The target is a protease inhibitor from Brassicaceae, possibly one domain of the full protein.

Target sequence: MSSECAGKNSWPELLGTNGDYAASVIERENSRVDAMVILDGTPVTGDFRCDRVRVRVNRNRIVVQVPTTG

Starting nanobody, numbered sequentially like the target: QVQLQESGGGLVAAGGSLRLSCAASGNISNIIRMGWYRQAPGKERELVASILSDGRTYYADSVKGRFTISRDNAKNTVYLAMASLKPEDTAVYYCAAFKLRDDSYGPYYGRADIYWGQGTQVTVSS

Modelled complex:
Amino acid sequence: MSSECAGKNSWPELLGTNGDYAASVIERENSRVDAMVILDGTPVTGDFRCDRVRVRVNRNRIVVQVPTTG
Amino acid sequence: QVQLQESGGGLVAAGGSLRLSCAASGNISNIIRMGWYRQAPGKERELVASILSDGRTYYADSVKGRFTISRDNAKNTVYLAMASLKPEDTAVYYCAAFKLRDDSYGPYYGRADIYWGQGTQVTVSS
């Protein structure tokens, strides 16, 4: 992925946490990103963005994918 | 394809201690996180504590200072040491393992499957 993304770009430590909590931590730790909670299985675009983190959760709002910029 | 065996639950008086164990077996490659969740009747399942493969830990605010998660890599086992137990800690405690999918890349990068144990009851009497 592009080396242009400034700041923290991956949050493996948030896997398994509540998605809303994870989104707030992400935005606190990198003020340049918008973290959005989405349900696992939601179709997403194939483009890449440094200012976006998709926080993918299951029905219990448990984060099921390591949040990363993209 | 990952089996989780929990043990160590039971009945304990308030202020007491318990130690839960969760042994992972089967296809345990690419487990990047193991942790403990709990669910009291009528409540949502909540994360209690977790440990990453690199050793970093997380604790819910409600258990910080009282619970400790640890791992024995040789046995593929995680432990939850619970001290200063309160009646509000009463719940079924579930072990979970997050296994990274072999084909995670692109939009699926870092995607994990969750494996759950059957749960072990912890009851804290007042």

However plausible they seem, all structures and binding effects here are computed, not measured.

Problem: With the starting nanobody as the template, what does p.Leu52Ile do in CDR2?

Solution: Predicted binding is essentially unchanged, so the template stays. Leucine and isoleucine both rest against target Glu13, in a helix. They are equally large and nonpolar, which probably makes them interchangeable here.

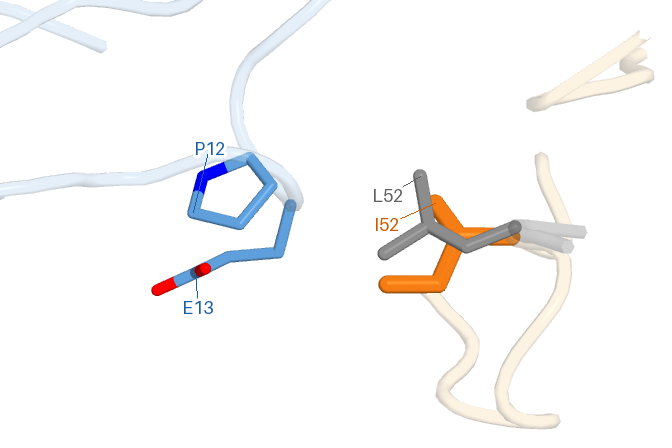
The p.Leu52Ile change beside target Pro12 and Glu13, with the old side chain gray, the new one orange and target residues blue. The close-ups each come from a single predicted structure, whose polar contacts are dashed; only those that persist from model to model count as bonds in the text.

Problem: How does p.Leu52Phe + p.Gly110Leu compare with the template?

Solution: The modelled interaction gets weaker. In the template, Leu52 meets target Glu13, and Gly110 in CDR3 forms a backbone-to-backbone hydrogen bond with target Val66. The mutant cannot be placed reliably on the target. Either larger side chain might crowd the interface, but their effects cannot be separated.

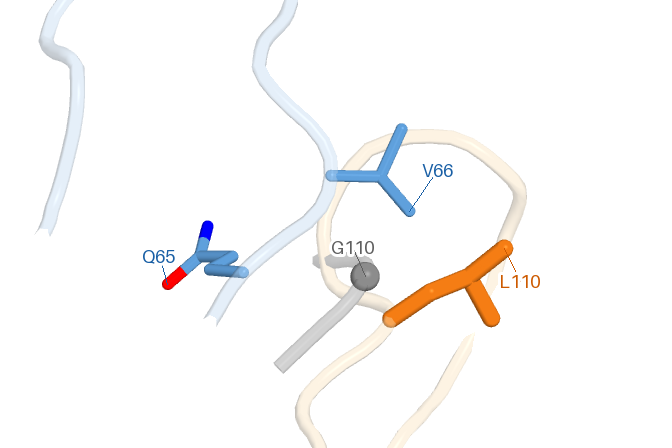
The p.Gly110Leu change with target Gln65 and Val66.

Problem: What follows from p.Phe98His in CDR3?

Solution: This change is predicted to weaken binding greatly. The template's Phe98 lies against target Leu15, Gly16 and Ile62, bridging a loop and a strand. With histidine, no dependable binding arrangement emerges. Its smaller, more polar ring is probably a poor partner for this nonpolar patch.

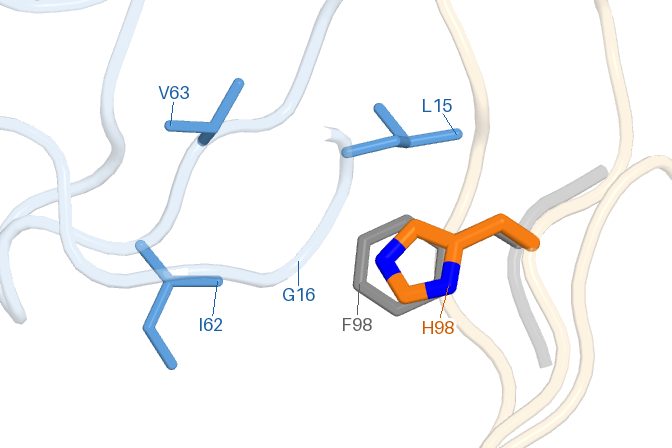
The p.Phe98His change with target Leu15, Gly16, Ile62 and Val63.

Problem: What is the effect of p.Leu52Tyr + p.Ile114Thr?

Solution: Predicted binding is weaker. The template has Leu52 against target Glu13, while Ile114 in CDR3 only grazes target Asn58, Ile62 and Val64. The mutant's position is uncertain. Tyrosine adds bulk near the helix and threonine brings polarity to a largely nonpolar surface, so either could contribute.

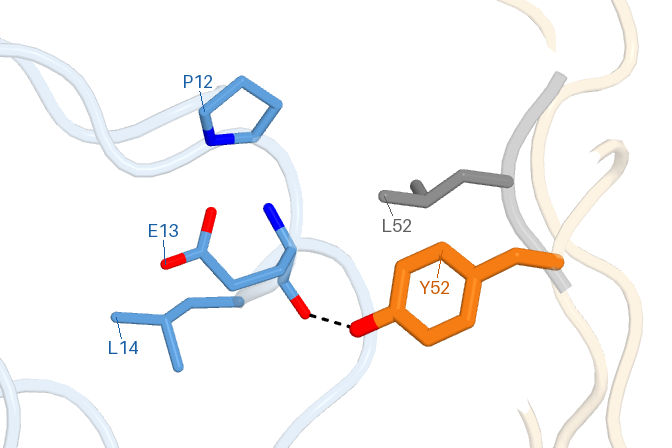
The p.Leu52Tyr change with target Pro12, Glu13 and Leu14.

Problem: How does the nanobody respond to p.Arg33Asn + p.Pro107Tyr?

Solution: The pair is predicted to weaken binding. Arg33 in CDR1 originally lies along target Leu15 and Gly16 and hydrogen-bonds to the Leu15 backbone. The backbone of Pro107 in CDR3 bonds to target Gln65. No trustworthy placement is found for the mutant. Asparagine may cover the target loop poorly, or losing proline may loosen CDR3.

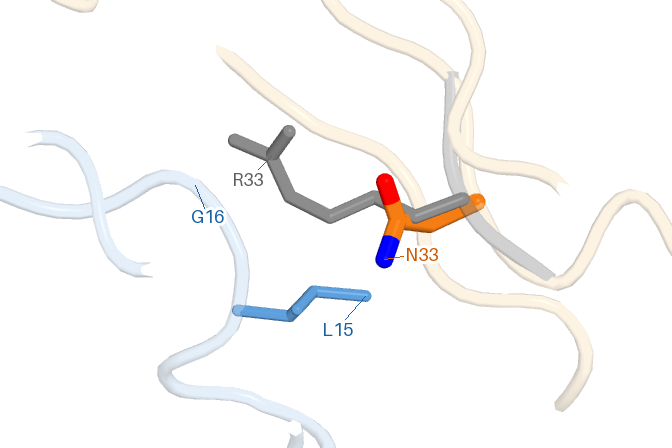
The p.Arg33Asn change near target Leu15 and Gly16, with the mutant laid onto the template's pose.

Problem: What happens with p.Tyr58Asp + p.Gly110Met?

Solution: The mutant's modelled interaction is weaker. In the template, Tyr58 in CDR2 leans on target Tyr21, and Gly110 makes its backbone bond with target Val66. The mutant's contacts are too uncertain to describe. Aspartate trades an aromatic surface for a charge, and methionine adds bulk where there was no side chain; neither is tested alone.

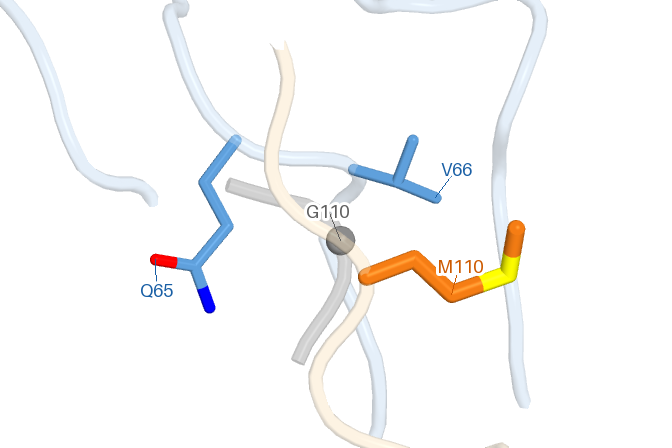
The p.Gly110Met change with target Gln65 and Val66.

Problem: Where does p.Ile32Leu + p.Phe98Trp leave the design?

Solution: Predicted binding comes out weaker. The template's Ile32 in CDR1 just brushes target Leu15, while Phe98 covers target Leu15, Gly16 and Ile62. How the mutant sits is unresolved. Tryptophan may be too large for the patch, although the change at 32 could also matter.

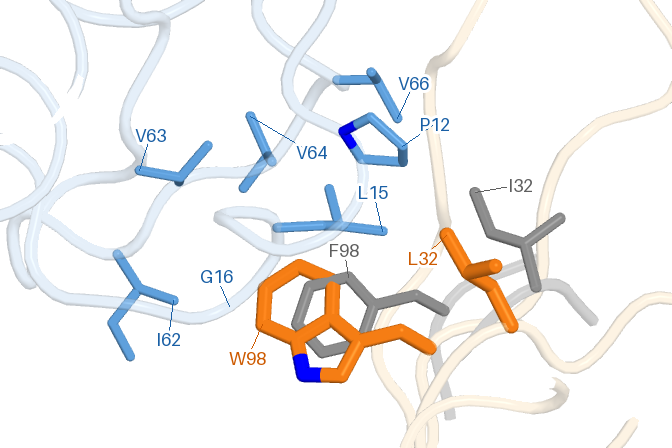
The p.Ile32Leu and p.Phe98Trp changes with target residues including Leu15, Gly16 and Ile62.

Problem: What does p.Arg33Gln do?

Solution: Predicted binding stays about level, and the template is kept. Arg33 contacts target Leu15 and Gly16, whereas Gln33 hydrogen-bonds to target Asn18 and the backbone of Asn60. The nanobody also sits differently on the target, so this is no simple local swap, and the new bonds bring no net gain.

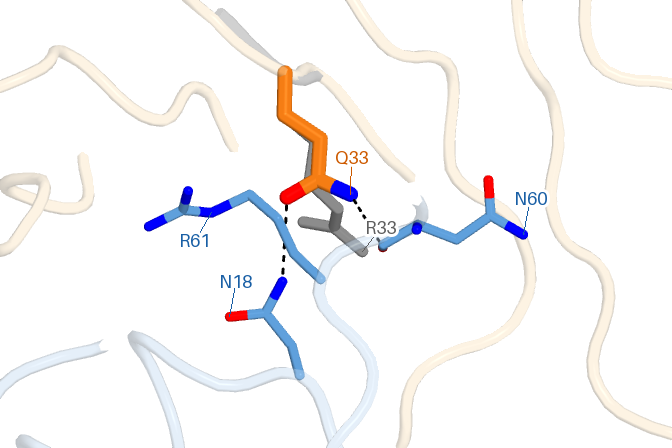
The p.Arg33Gln change near target Asn18, Asn60 and Arg61, with the template laid onto the mutant's pose.

Problem: What comes of p.Tyr58Phe + p.Arg101Pro?

Solution: The pair is predicted to strengthen binding, and this mutant becomes the template. Phe58 meets target Tyr21 as tyrosine did, so that contact needs no hydroxyl. Position 101 in CDR3 has no lasting target contact with either residue. The contacts leave the gain unexplained; proline might stiffen the loop, but this mutant cannot assign the credit.

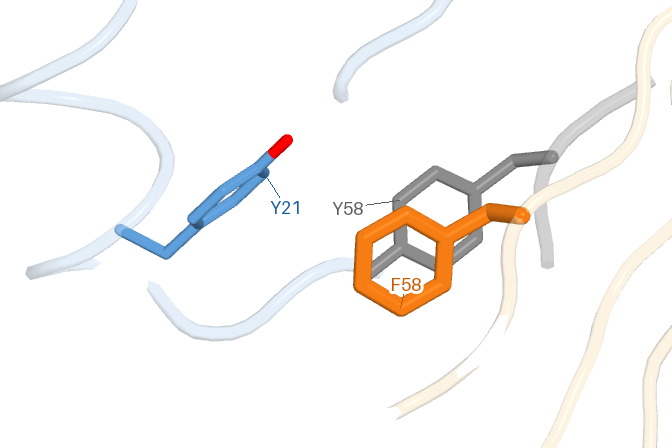
The p.Tyr58Phe change with target Tyr21.

Problem: How does p.Arg33Leu affect this template?

Solution: The modelled interaction gets much stronger, and the mutant takes over as the template. Leu33 gives up arginine's hydrogen bond to the backbone of target Leu15 but keeps the nonpolar contact with that residue. Elsewhere, binder Tyr108 gains contact with target Val66, and binder Ile114 with target Ile62 and Val64. A compact nonpolar side chain probably suits Leu15 better than a long charged one and lets CDR3 settle closer.

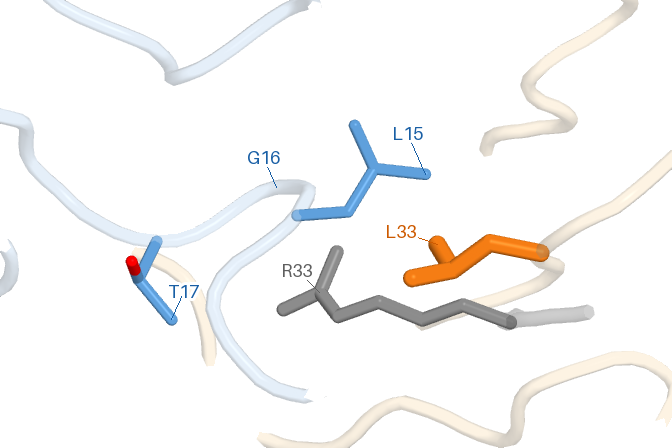
The p.Arg33Leu change with target Leu15, Gly16 and Thr17.

Problem: What if p.Phe58Tyr restores the original residue?

Solution: Predicted binding hardly moves, and the template keeps Phe58. Both rings lie against target Thr17 and Tyr21, so the hydroxyl seems unimportant. This suggests that Pro101 supplied the earlier paired gain, though the comparison is now made with Leu33 present.

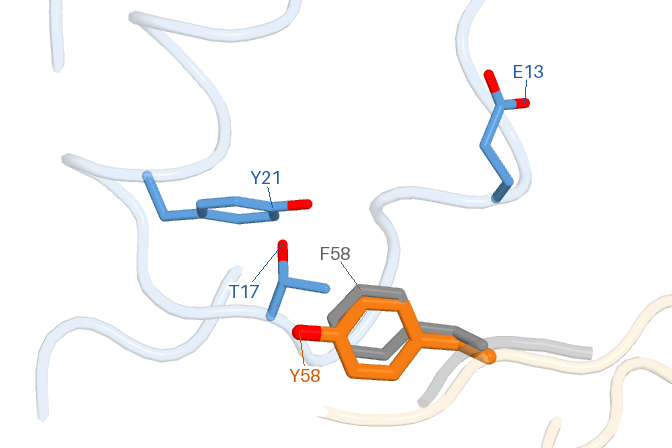
The p.Phe58Tyr change with target Glu13, Thr17 and Tyr21.

Problem: What is the result of p.Ala112Leu in CDR3?

Solution: This change is predicted to weaken binding. Leu112 keeps alanine's backbone hydrogen bond with target Val64 and adds a contact with target Leu15. However, binder Ile32 and Phe98 lose touch with Leu15, and binder Tyr108 with target Val66. The larger side chain appears to gain its contact by displacing its neighbors.

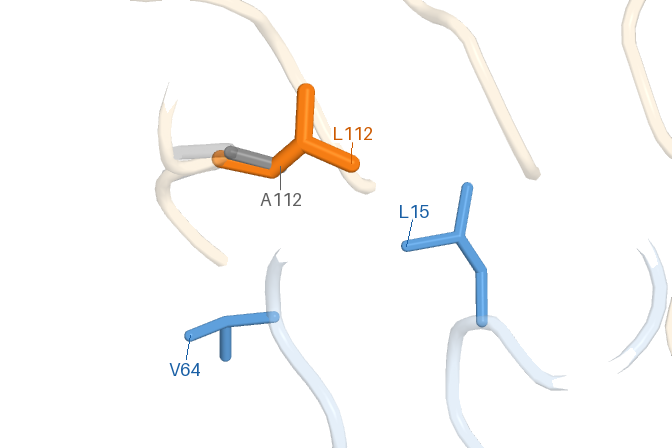
The p.Ala112Leu change with target Leu15 and Val64.

Problem: How does p.Phe98Trp + p.Gly110Ser fare?

Solution: Predicted binding is much weaker. Trp98 still meets target Leu15 and Gly16 but loses phenylalanine's contact with Ile62, and binder Ile114 loses Ile62 as well. Gly110 skims target Val64 and Gln65 in this template, while Ser110 skims only Gln65. The loss of nonpolar packing around Ile62 is a plausible cause.

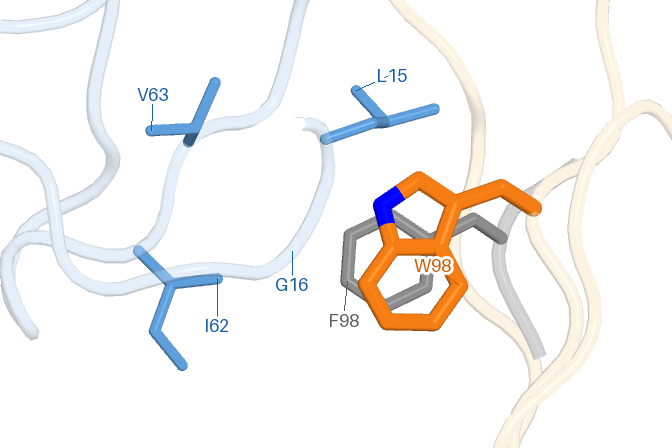
The p.Phe98Trp change with target Leu15, Gly16, Ile62 and Val63.

Problem: What does p.Gly110Ser do alone?

Solution: The modelled interaction is about the same, and the template stands. Serine, like glycine, makes only glancing contact with target Val64 and Gln65, so a small side chain seems to fit. That points to Trp98 as the main cause of the preceding loss, perhaps because its larger ring cannot sit as phenylalanine does.

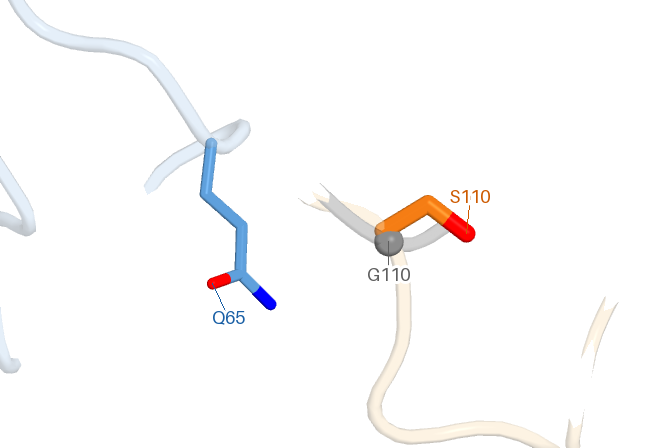
The p.Gly110Ser change with target Gln65.

Problem: What follows from p.Arg56Leu + p.Phe98Leu?

Solution: The modelled interaction gets far weaker. In CDR2, binder Leu56 touches target Pro12 and Glu13 but cannot form arginine's salt bridge with Glu13. Leu98 keeps target Leu15 while losing Gly16 and Ile62. Binder Ile114 loses target Val64, and binder Arg111 moves against target Gln65 and the target's own Arg56, bringing like charges together. Both the lost charge pairing and the reduced packing may contribute.

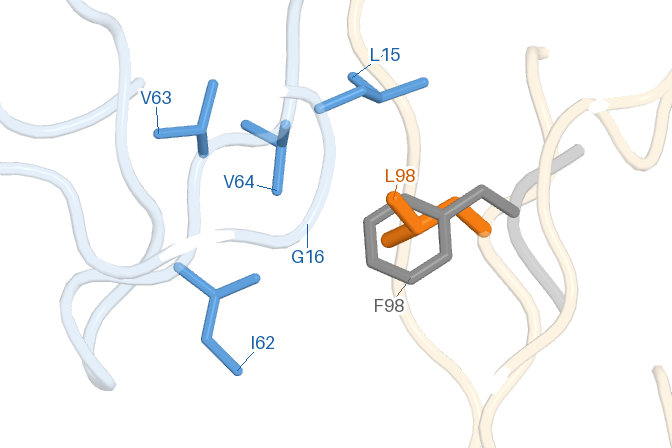
The p.Phe98Leu change with target residues including Leu15, Gly16 and Ile62.

Problem: What is the effect of p.Leu52Tyr + p.Ala112Ile?

Solution: Together they are predicted to weaken binding sharply. In this template, Leu52 rests on target Pro12 and Ala112 shares a backbone hydrogen bond with target Val64. The mutant finds no reliable seat on the target. Both changes add bulk, and this pair alone cannot show which matters.

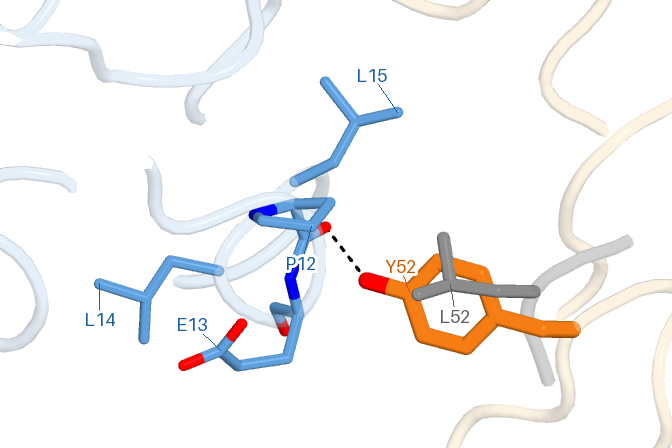
The p.Leu52Tyr change with target Pro12, Glu13, Leu14 and Leu15.

Problem: And p.Ala112Ile by itself?

Solution: Predicted binding is again much weaker. The mutant's placement is uncertain, so alanine's backbone bond with target Val64 cannot be confirmed for isoleucine. This change suffices for a large loss without Tyr52. Isoleucine branches right beside the backbone, which may obstruct the close approach that the bond needs.

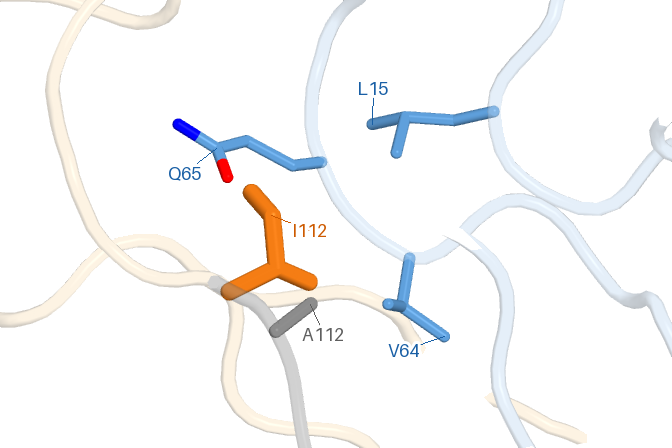
The p.Ala112Ile change with target Leu15, Val64 and Gln65.

Problem: How does p.Ala112Tyr compare with the template?

Solution: The modelled interaction gets weaker. Tyr112 retains the backbone bond with target Val64 and reaches target Leu15, but binder Ile32 loses its Leu15 contact. Like leucine, tyrosine branches farther from the backbone and costs less than isoleucine, which suggests that shape matters as well as size.

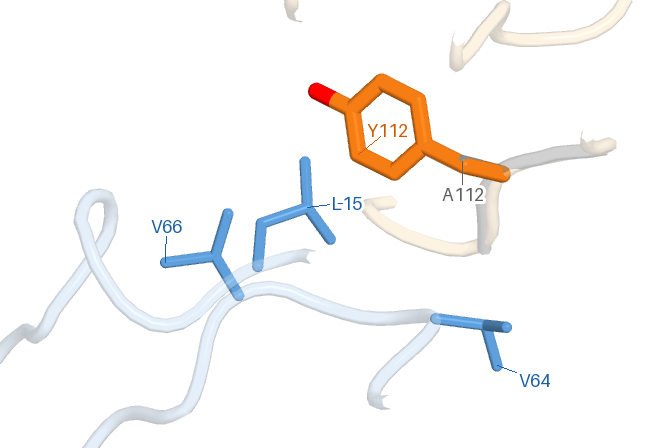
The p.Ala112Tyr change with target Leu15, Val64 and Val66.

The best design is the last template, p.Arg33Leu + p.Tyr58Phe + p.Arg101Pro. Its predicted binding is much stronger than the starting nanobody's, and its interface is modelled with confidence.

Final sequence: QVQLQESGGGLVAAGGSLRLSCAASGNISNIILMGWYRQAPGKERELVASILSDGRTFYADSVKGRFTISRDNAKNTVYLAMASLKPEDTAVYYCAAFKLPDDSYGPYYGRADIYWGQGTQVTVSS

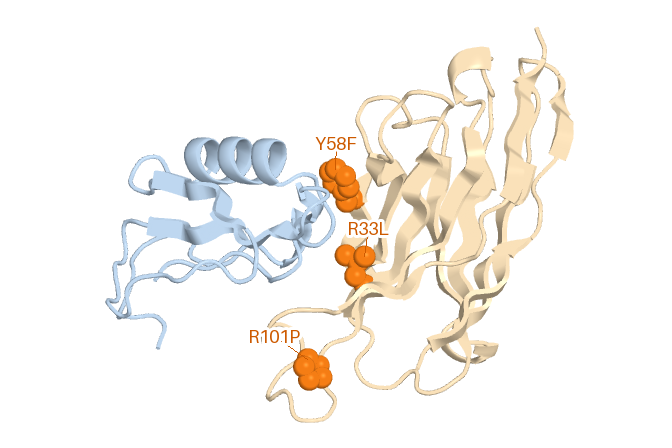
The final complex, with the target pale blue, the binder pale orange and side chains that differ from the start as orange spheres.

The predictions favor close nonpolar coverage of target Leu15, Gly16, Ile62 and Val64. On the binder, that means leucine at 33 and phenylalanine at 98, supported by Ile32, Ile114 and framework Trp116. Alanine is preferred at 112, where the backbone bonds to target Val64.

Around this core, the favored design has an aliphatic residue at 52 near target Pro12, either phenylalanine or tyrosine at 58 against target Thr17 and Tyr21, and Tyr108 against target Pro12 and Val66. Binder Arg56 and Arg111 form salt bridges with target Glu13 and Asp40, respectively. In the framework, Tyr37 bonds to the backbone of target Gly16 and Leu47 meets target Thr17. Glycine or serine fits at 110, and Pro101 may help indirectly.

The predictions argue against histidine or tryptophan at binder position 98 and against bulk at 112, especially isoleucine. Aromatic rings at 52, large residues at 110, aspartate at 58, and leucine at 56 or 98 also look unfavorable, though those changes appear only in pairs.